Side-chain choices for a nanobody against ribosomal protein uS15

The nanobody covers a largely helical surface of uS15, a protein of the small ribosomal subunit, here from the bacterial candidate phyla. Lysines and arginines lie among hydrophobic side chains on this surface. All structures and outcomes below come from a structural model, so they are plausible predictions that no experiment has checked.

Target sequence: MLSKRKKDNLIKKYAQKKGDTGSPEVQAAILTAEIDELAKHLKNHRKDFSSRNGLLAKVVKRRKLLAYLANEDMERYNKITDDLKIKKMAFDGPKTSLKSDSQLDSGVDEDDMDDEDSMEEDK

Starting nanobody: QVKLEESGGGLVQAGGSLRLSCAASGSLFNFFNVGWFRQAPGKEREFVADIIIVLDSAYYADSVKGRFTIYRDNYKNTVYLQMNSLKPEDTAVYYCNALALYKPAEYWGQGTQVTVSS

Predicted structure:
């Protein structure tokens, strides 16, 4: 979990206007820091399924925010993904995975729990 | 059913290199992570390295940092472990391991022997 101080620093750094606490850039930055902390936690707790699910949910939320931003303002999308070092999504459909390539973030598009019916959903 | 098949083990002299492969029977995107453990005779199985697939983030045990590199090929659904500057203490059976993405399931390969002679 991020400290209040670290969260506030991220808000200040990525705010689009004074007082901005909710823009896609601010939210993506906070999610990225939270993802990094969960990944560190999982190094020592490999089978913590709850934390694994939390990390996946945050990755999906971040991708949805960034997809929304890309649709509204590609320049801002490019800037924030460059700043946060997030691999850019290939958009071959709304929020869908990068089915045709080896990019890691394509699994995030397939991680929308309502849409996932792959072998992981083995019935 | 999920299968993980290791290859690339063998005998090598100290200071040498080997590359292990772990081929998955399905898409790597069905896993949360894929990685490697090893077990020397008479010792407990220990973590070596893994990749969290959705992040493409690699993690290493301290004993192998700087010498081993893990990476993946999504088209081949294969994870590789490049092992450089091998030492006799790296001698072990190396096991591929994966955690399922959406359920609490864990998969193991059958293991591949790595032997480093002095």
């Amino acid at each position: 979990m991020l400290s209040k101080r670290k969260k506030d620093n991220l808000i200040k750094k990525y705010a689009q206007k004074k007082g901005d606490t909710g823009s896609p850039e601010v939210q993506a930055a906070i999610l990225t820091a939270e993802i990094d902390e969960l990944a560190k936690h999982l190094k020592n707790h490999r089978k913590d399924f709850s934390s694994r699910n939390g990390l996946l949910a945050k990755v999906v939320k971040r991708r949805k925010l960034l997809a929304y931003l890309a649709n509204e303002d590609m320049e801002r999308y490019n800037k924030i993904t460059d700043d946060l070092k997030i691999k850019k999504m290939a958009f071959d459909g709304p929020k869908t995975s990068l089915k045709s390539d080896s990019q890691l973030d394509s699994g995030v598009d397939e991680d929308d729990m309502d849409d996932e019916d792959s072998m992981e959903e083995d019935k | 059913q999920v299968k993980l098949e290791e290859s690339g083990g063998g005998l090598v002299q100290a200071g040498g290199s080997l590359r292990l492969s772990c081929a998955a029977s399905g898409s790597l995107f069905n896993f949360f992570n894929v990685g490697w453990f090893r077990q020397a005779p008479g010792k407990e199985r220990e973590f070596v390295a893994d990749i969290i697939i959705v992040l493409d983030s690699a993690y290493y045990a301290d004993s192998v940092k700087g010498r081993f590199t893990i990476y993946r090929d999504n088209y081949k659904n294969t994870v590789y472990l490049q092992m450089n500057s091998l030492k006799p203490e790296d001698t072990a059976v190396y096991y591929c391991n994966a955690l399922a993405l959406y359920k609490p399931a864990e998969y193991w390969g059958q293991g591949t022997q790595v032997t480093v002679s002095s």

Numbering is sequential along each chain and follows no antibody scheme. Every change is in the binder, and each mutant is built on and compared with the current lead, initially the starting design.

The first mutant is F29L+L55K. F29 in CDR1 rests against target Q103, and binder L55 in CDR2 against target I35 and L55. By the model, the mutant is much less likely to bind, with no reliable pose. A charge in a hydrophobic contact is a plausible cause, though F29L may contribute.

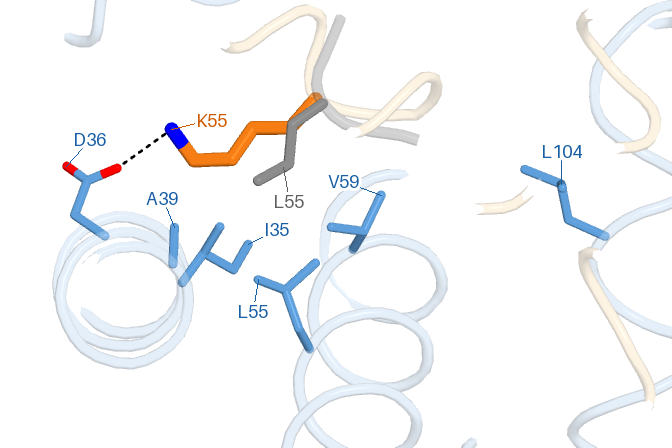
L55K near target I35, L55 and V59, with the old side chain gray, the new one orange and target residues blue. Each close-up shows one of several predicted models, with close polar atoms joined by dashes; the text goes by what most predictions agree on, which may be fewer bonds.

L99E replaces a CDR3 leucine that lies against target R46. Binding becomes less likely in the model. The glutamate forms a salt bridge with target R52, but the pose moves and binder K103 loses its backbone hydrogen bond to that arginine. The new charge pair apparently does not repay the disruption.

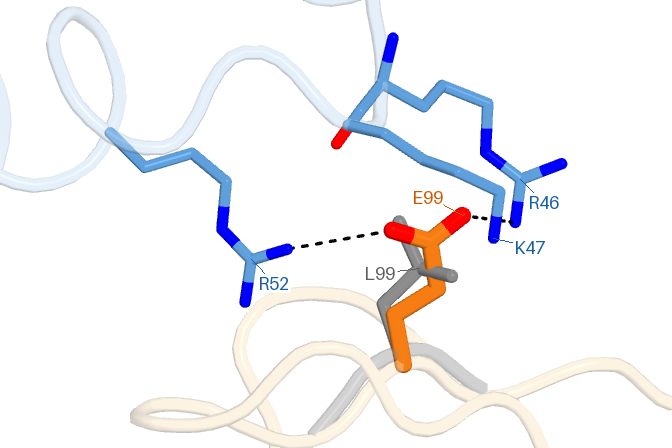
L99E with target R46, K47 and R52, the old binder laid onto the new pose.

I52L+Y59L alters two CDR2 residues: I52 grazes target A39, and Y59 leans on target K43. Predicted chances of binding fall sharply, and the model cannot place the binder with confidence. An aromatic ring makes a good surface for a lysine's hydrocarbon stem, so losing Y59 may matter, but the changes are not separated.

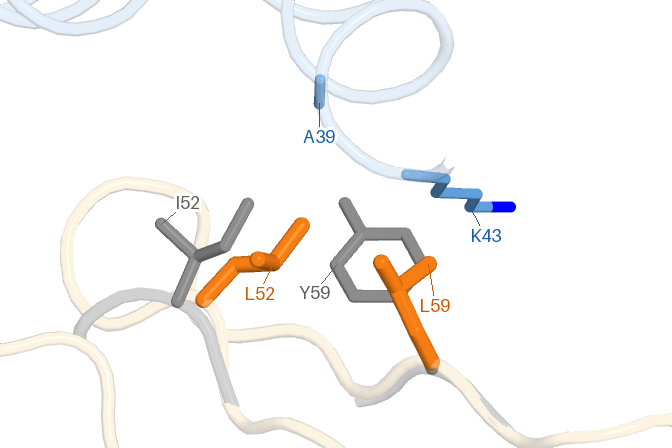
I52L+Y59L near target A39 and K43, the mutant laid onto the earlier design's pose.

L101Y enlarges a CDR3 residue that contacts target L56. The model rates it less likely to bind. Tyrosine keeps that contact and reaches target V108, but the binder shifts and its F32 leaves target L56. The ring probably gains its reach at a neighbor's expense.

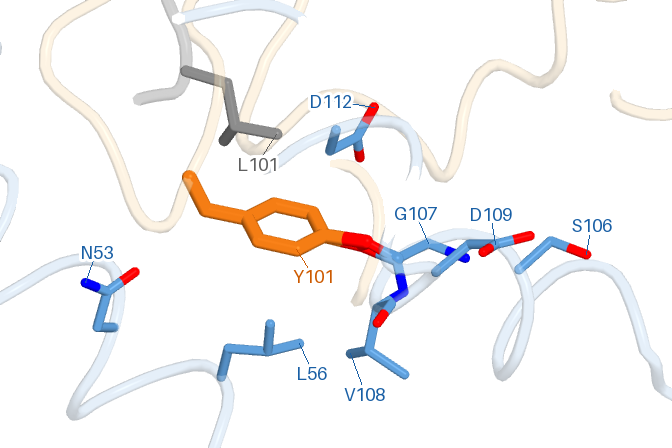
L101Y with target N53, L56 and V108.

In F32T+I53M+Y59R, F32 starts out against target L42, R52 and L56, I53 has no consistent partner, and Y59 lies on target K43. This combination is predicted to be far less likely to bind and gives no dependable pose. Threonine presumably cannot fill the ring's space, and arginine beside a lysine could be repelled, so there are at least two suspects.

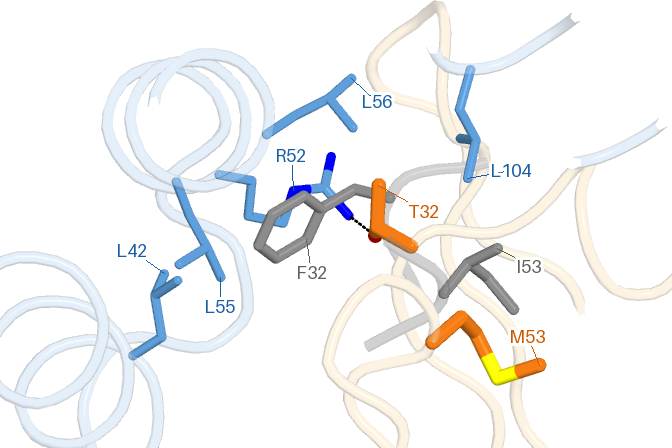
F32T and I53M near target L42, R52, L55 and L56.

Y102R changes a CDR3 tyrosine that only brushes target F49. By the model, it is more likely to bind, and it becomes the current lead. In an adjusted pose, the arginine lies against target G107 and hydrogen-bonds to its backbone. A long, positive side chain plausibly suits this acidic loop.

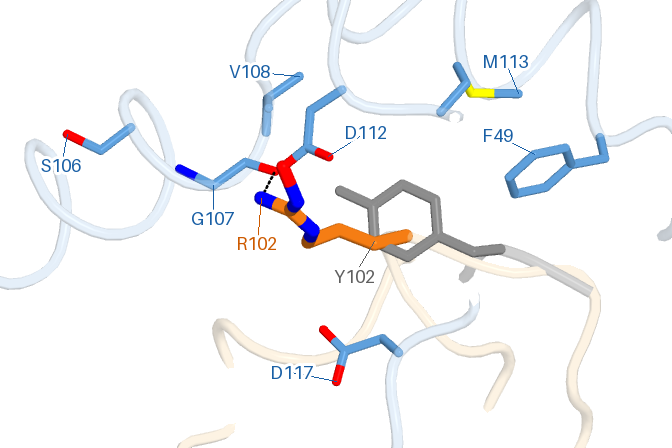
Y102R with target F49, G107 and V108.

N97Y swaps a CDR3 asparagine that hydrogen-bonds to target R46. The prediction is a lower chance of binding. Tyrosine hardly meets R46, and although binder F47 now contacts that arginine, binder E106 loses its salt bridge to it. The ring seems to disturb the polar partners around R46.

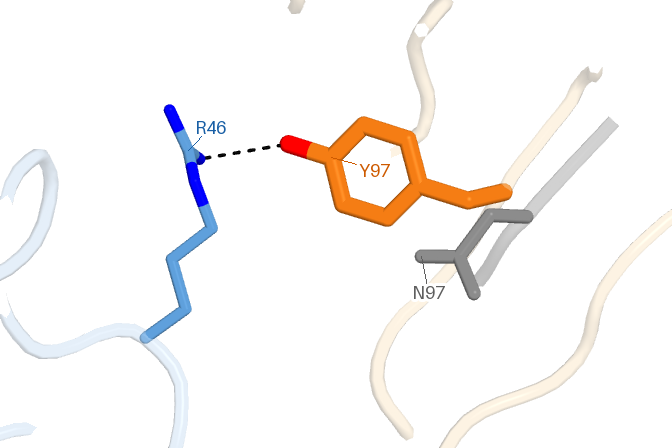
N97Y beside target R46.

Next is F29S+N33D+L99M. In the current lead, F29 touches target L104, N33 in CDR1 has no stable contact, and L99 sits against target R52. The model finds this mutant more likely to bind, so all three changes carry forward. D33 forms salt bridges with target K43 and R46, M99 lies against target R46 and F49, and S29 just skims target Q103.

The pose shifts, bringing binder I52 and Y59 onto target A39. Binder V54 leaves target L56, R102 loses its hydrogen bond to target G107, and E106 loses its salt bridge to target K47. An acid between two basic residues is an attractive explanation for the gain, but none of the three changes is tested alone.

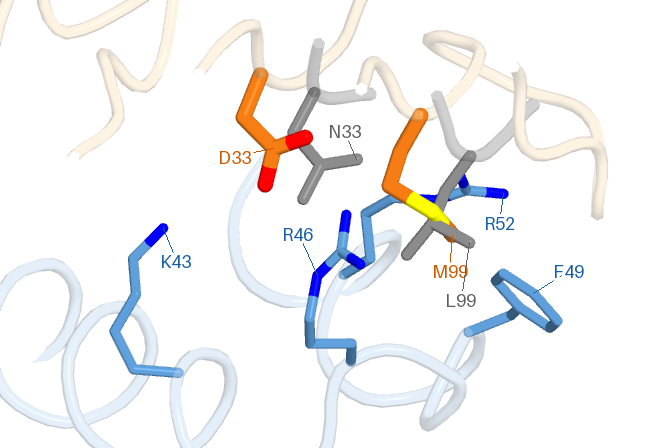
N33D and L99M with target K43, R46, F49 and R52.

D33I+D50E changes two acids: D33 pairs with target K43 and R46, and D50 in CDR2 with target K43. Binding is much less likely by the model. I33 merely rests on R46, while E50 pairs with R46 instead of K43. Target K43 thus loses both salt bridges, which probably outweighs the contacts recovered by binder V54, L55 and E106.

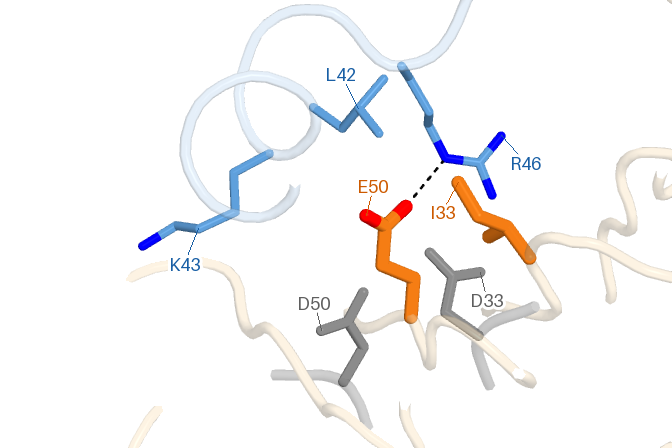
D33I+D50E with target L42, K43 and R46.

A100R+L101I falls in CDR3, where the A100 backbone hydrogen-bonds to target R52 and L101 touches target L56 and Q103. The modelled likelihood of binding drops steeply. Both new residues bond to R52 through their backbones, and R100 adds a salt bridge to target E116. However, the pose moves, I101 lacks the leucine's packing, and binder K103 lets go of R52. Either change could be straining the loop.

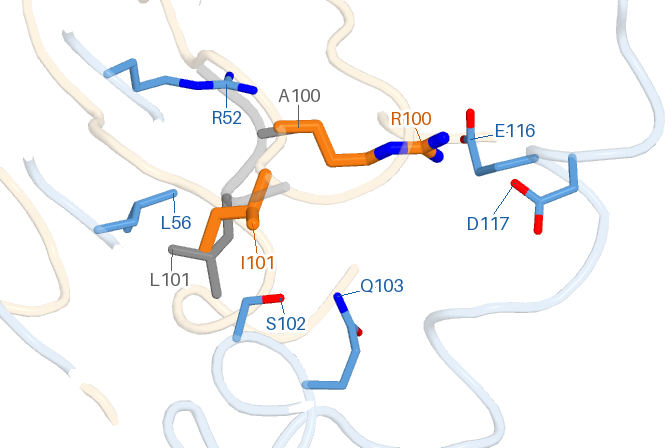
A100R+L101I with target R52, L56, Q103 and E116.

A100S adds only a hydroxyl to the residue whose backbone holds target R52. The model makes this mutant less likely to bind. The hydrogen bond survives and binder R102 gains its own backbone bond to R52, so the contacts do not explain the decline.

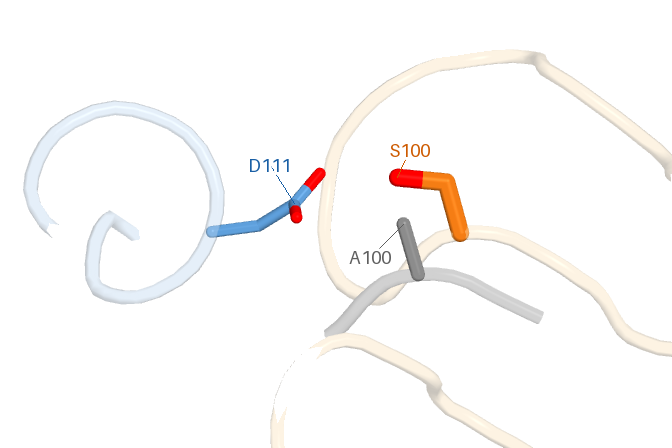
A100S near target D111.

In L55I+A100L+K103E, binder L55 starts against target I35, while A100 and K103 bond to target R52 through their backbones. The result is far less likely to bind, according to the model. Both backbone bonds remain, I55 touches target I35 and V59, and binder R102 picks up target Q103. No lost contact accounts for this, though bulk at 100 or the charge reversal at 103 might.

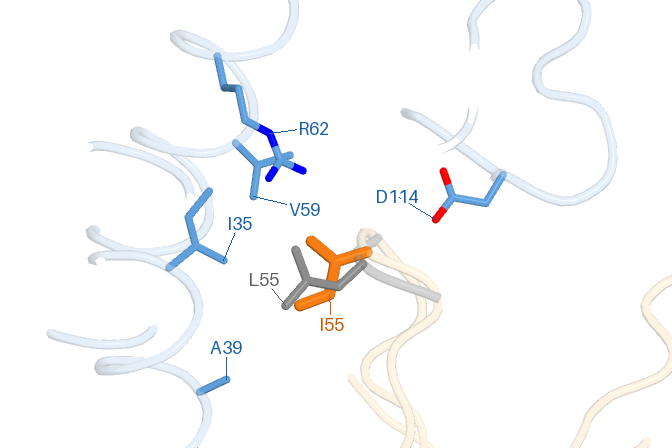
L55I with target I35, A39 and V59.

I52V+A100S trims the isoleucine lying against target A39 and K43 and revisits the alanine whose backbone bonds to target R52. By the model, the pair is more likely to bind, and it becomes the current lead. V52 only grazes its two partners, and S100 keeps the backbone bond. As the pose shifts, binder V54 regains target L56, binder Y59 hydrogen-bonds to target D36 and lies on target K40, and binder R72 is no longer close to the like charge of target K87. Since A100S alone is unfavorable, I52V appears to make the difference, perhaps by giving the binder room to settle.

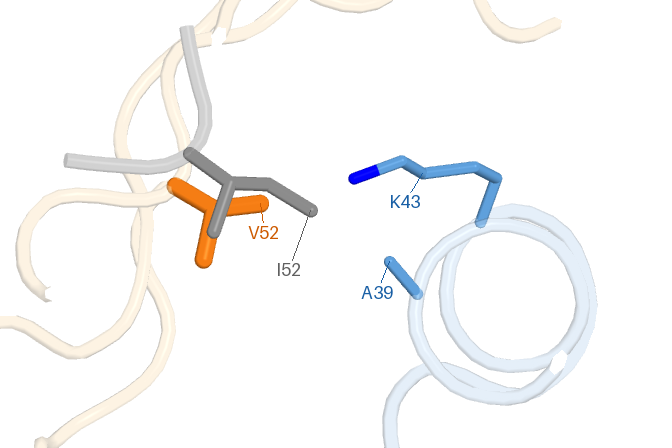
I52V with target A39 and K43.

A58E+A105K adds charges at A58 in CDR2, which has no regular partner, and A105 in CDR3, which brushes target F49. The model finds it about as likely to bind, so the current lead stays. The pose shifts and binder E106 rests against target R46, but neither new charge finds a salt bridge, which may be why little changes.

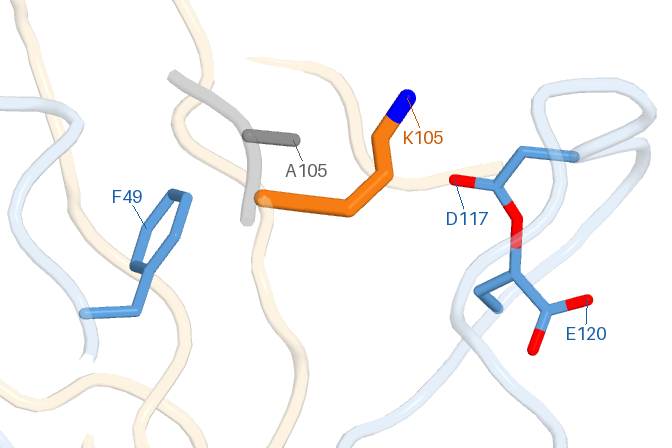
A105K with target F49, D117 and E120.

S29A+L55F+N97A involves S29, now without a steady contact, binder L55 on target I35, and N97 with its hydrogen bond to target R46. Binding is predicted to be much less likely, and no trustworthy pose emerges. Crowding at 55 and the loss of the polar group at 97 are both reasonable suspects.

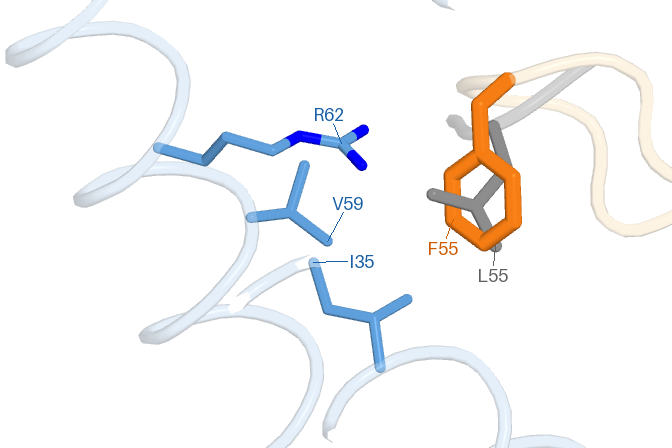
L55F with target I35, V59 and R62.

The best design overall carries F29S+N33D+I52V+L99M+A100S+Y102R. By the model, it is far more likely to bind than the start, and its interface is predicted with confidence.

Final nanobody: QVKLEESGGGLVQAGGSLRLSCAASGSLSNFFDVGWFRQAPGKEREFVADIVIVLDSAYYADSVKGRFTIYRDNYKNTVYLQMNSLKPEDTAVYYCNAMSLRKPAEYWGQGTQVTVSS

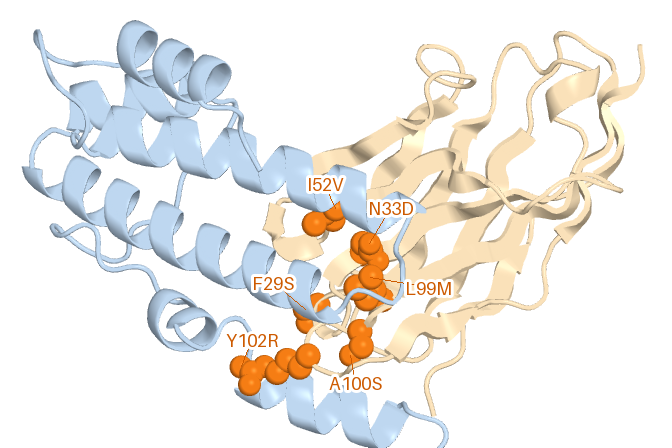
The whole final complex, with the target pale blue, the binder pale orange and side chains that differ from the start as orange spheres.

For this target, the predictions favor acidic and small polar groups facing its basic residues: binder D50 at target K43, D33, N97 and E106 at target R46, and D56 at target K87. Binder F37, F47, Y59 and M99 add packing along the K43 and R46 side chains, and Y59 also hydrogen-bonds to target D36. Target R52 is held by the CDR3 backbone from 100 to 103, with binder R102 reaching target V108 and E110.

The hydrophobic areas favor nonpolar side chains of matching size: binder F32, V54 and L101 around target L56, binder L55 on target I35, and M99 and P104 on target F49. Valine is favored at 52, at least alongside S100.

The predictions argue against glutamate at 99 and tyrosine at 97 or 101. Replacing binder F32, L55 or Y59, removing the acid at 33, lengthening D50, or adding bulk at 100 also looks risky, although that evidence comes only from mutants with several changes.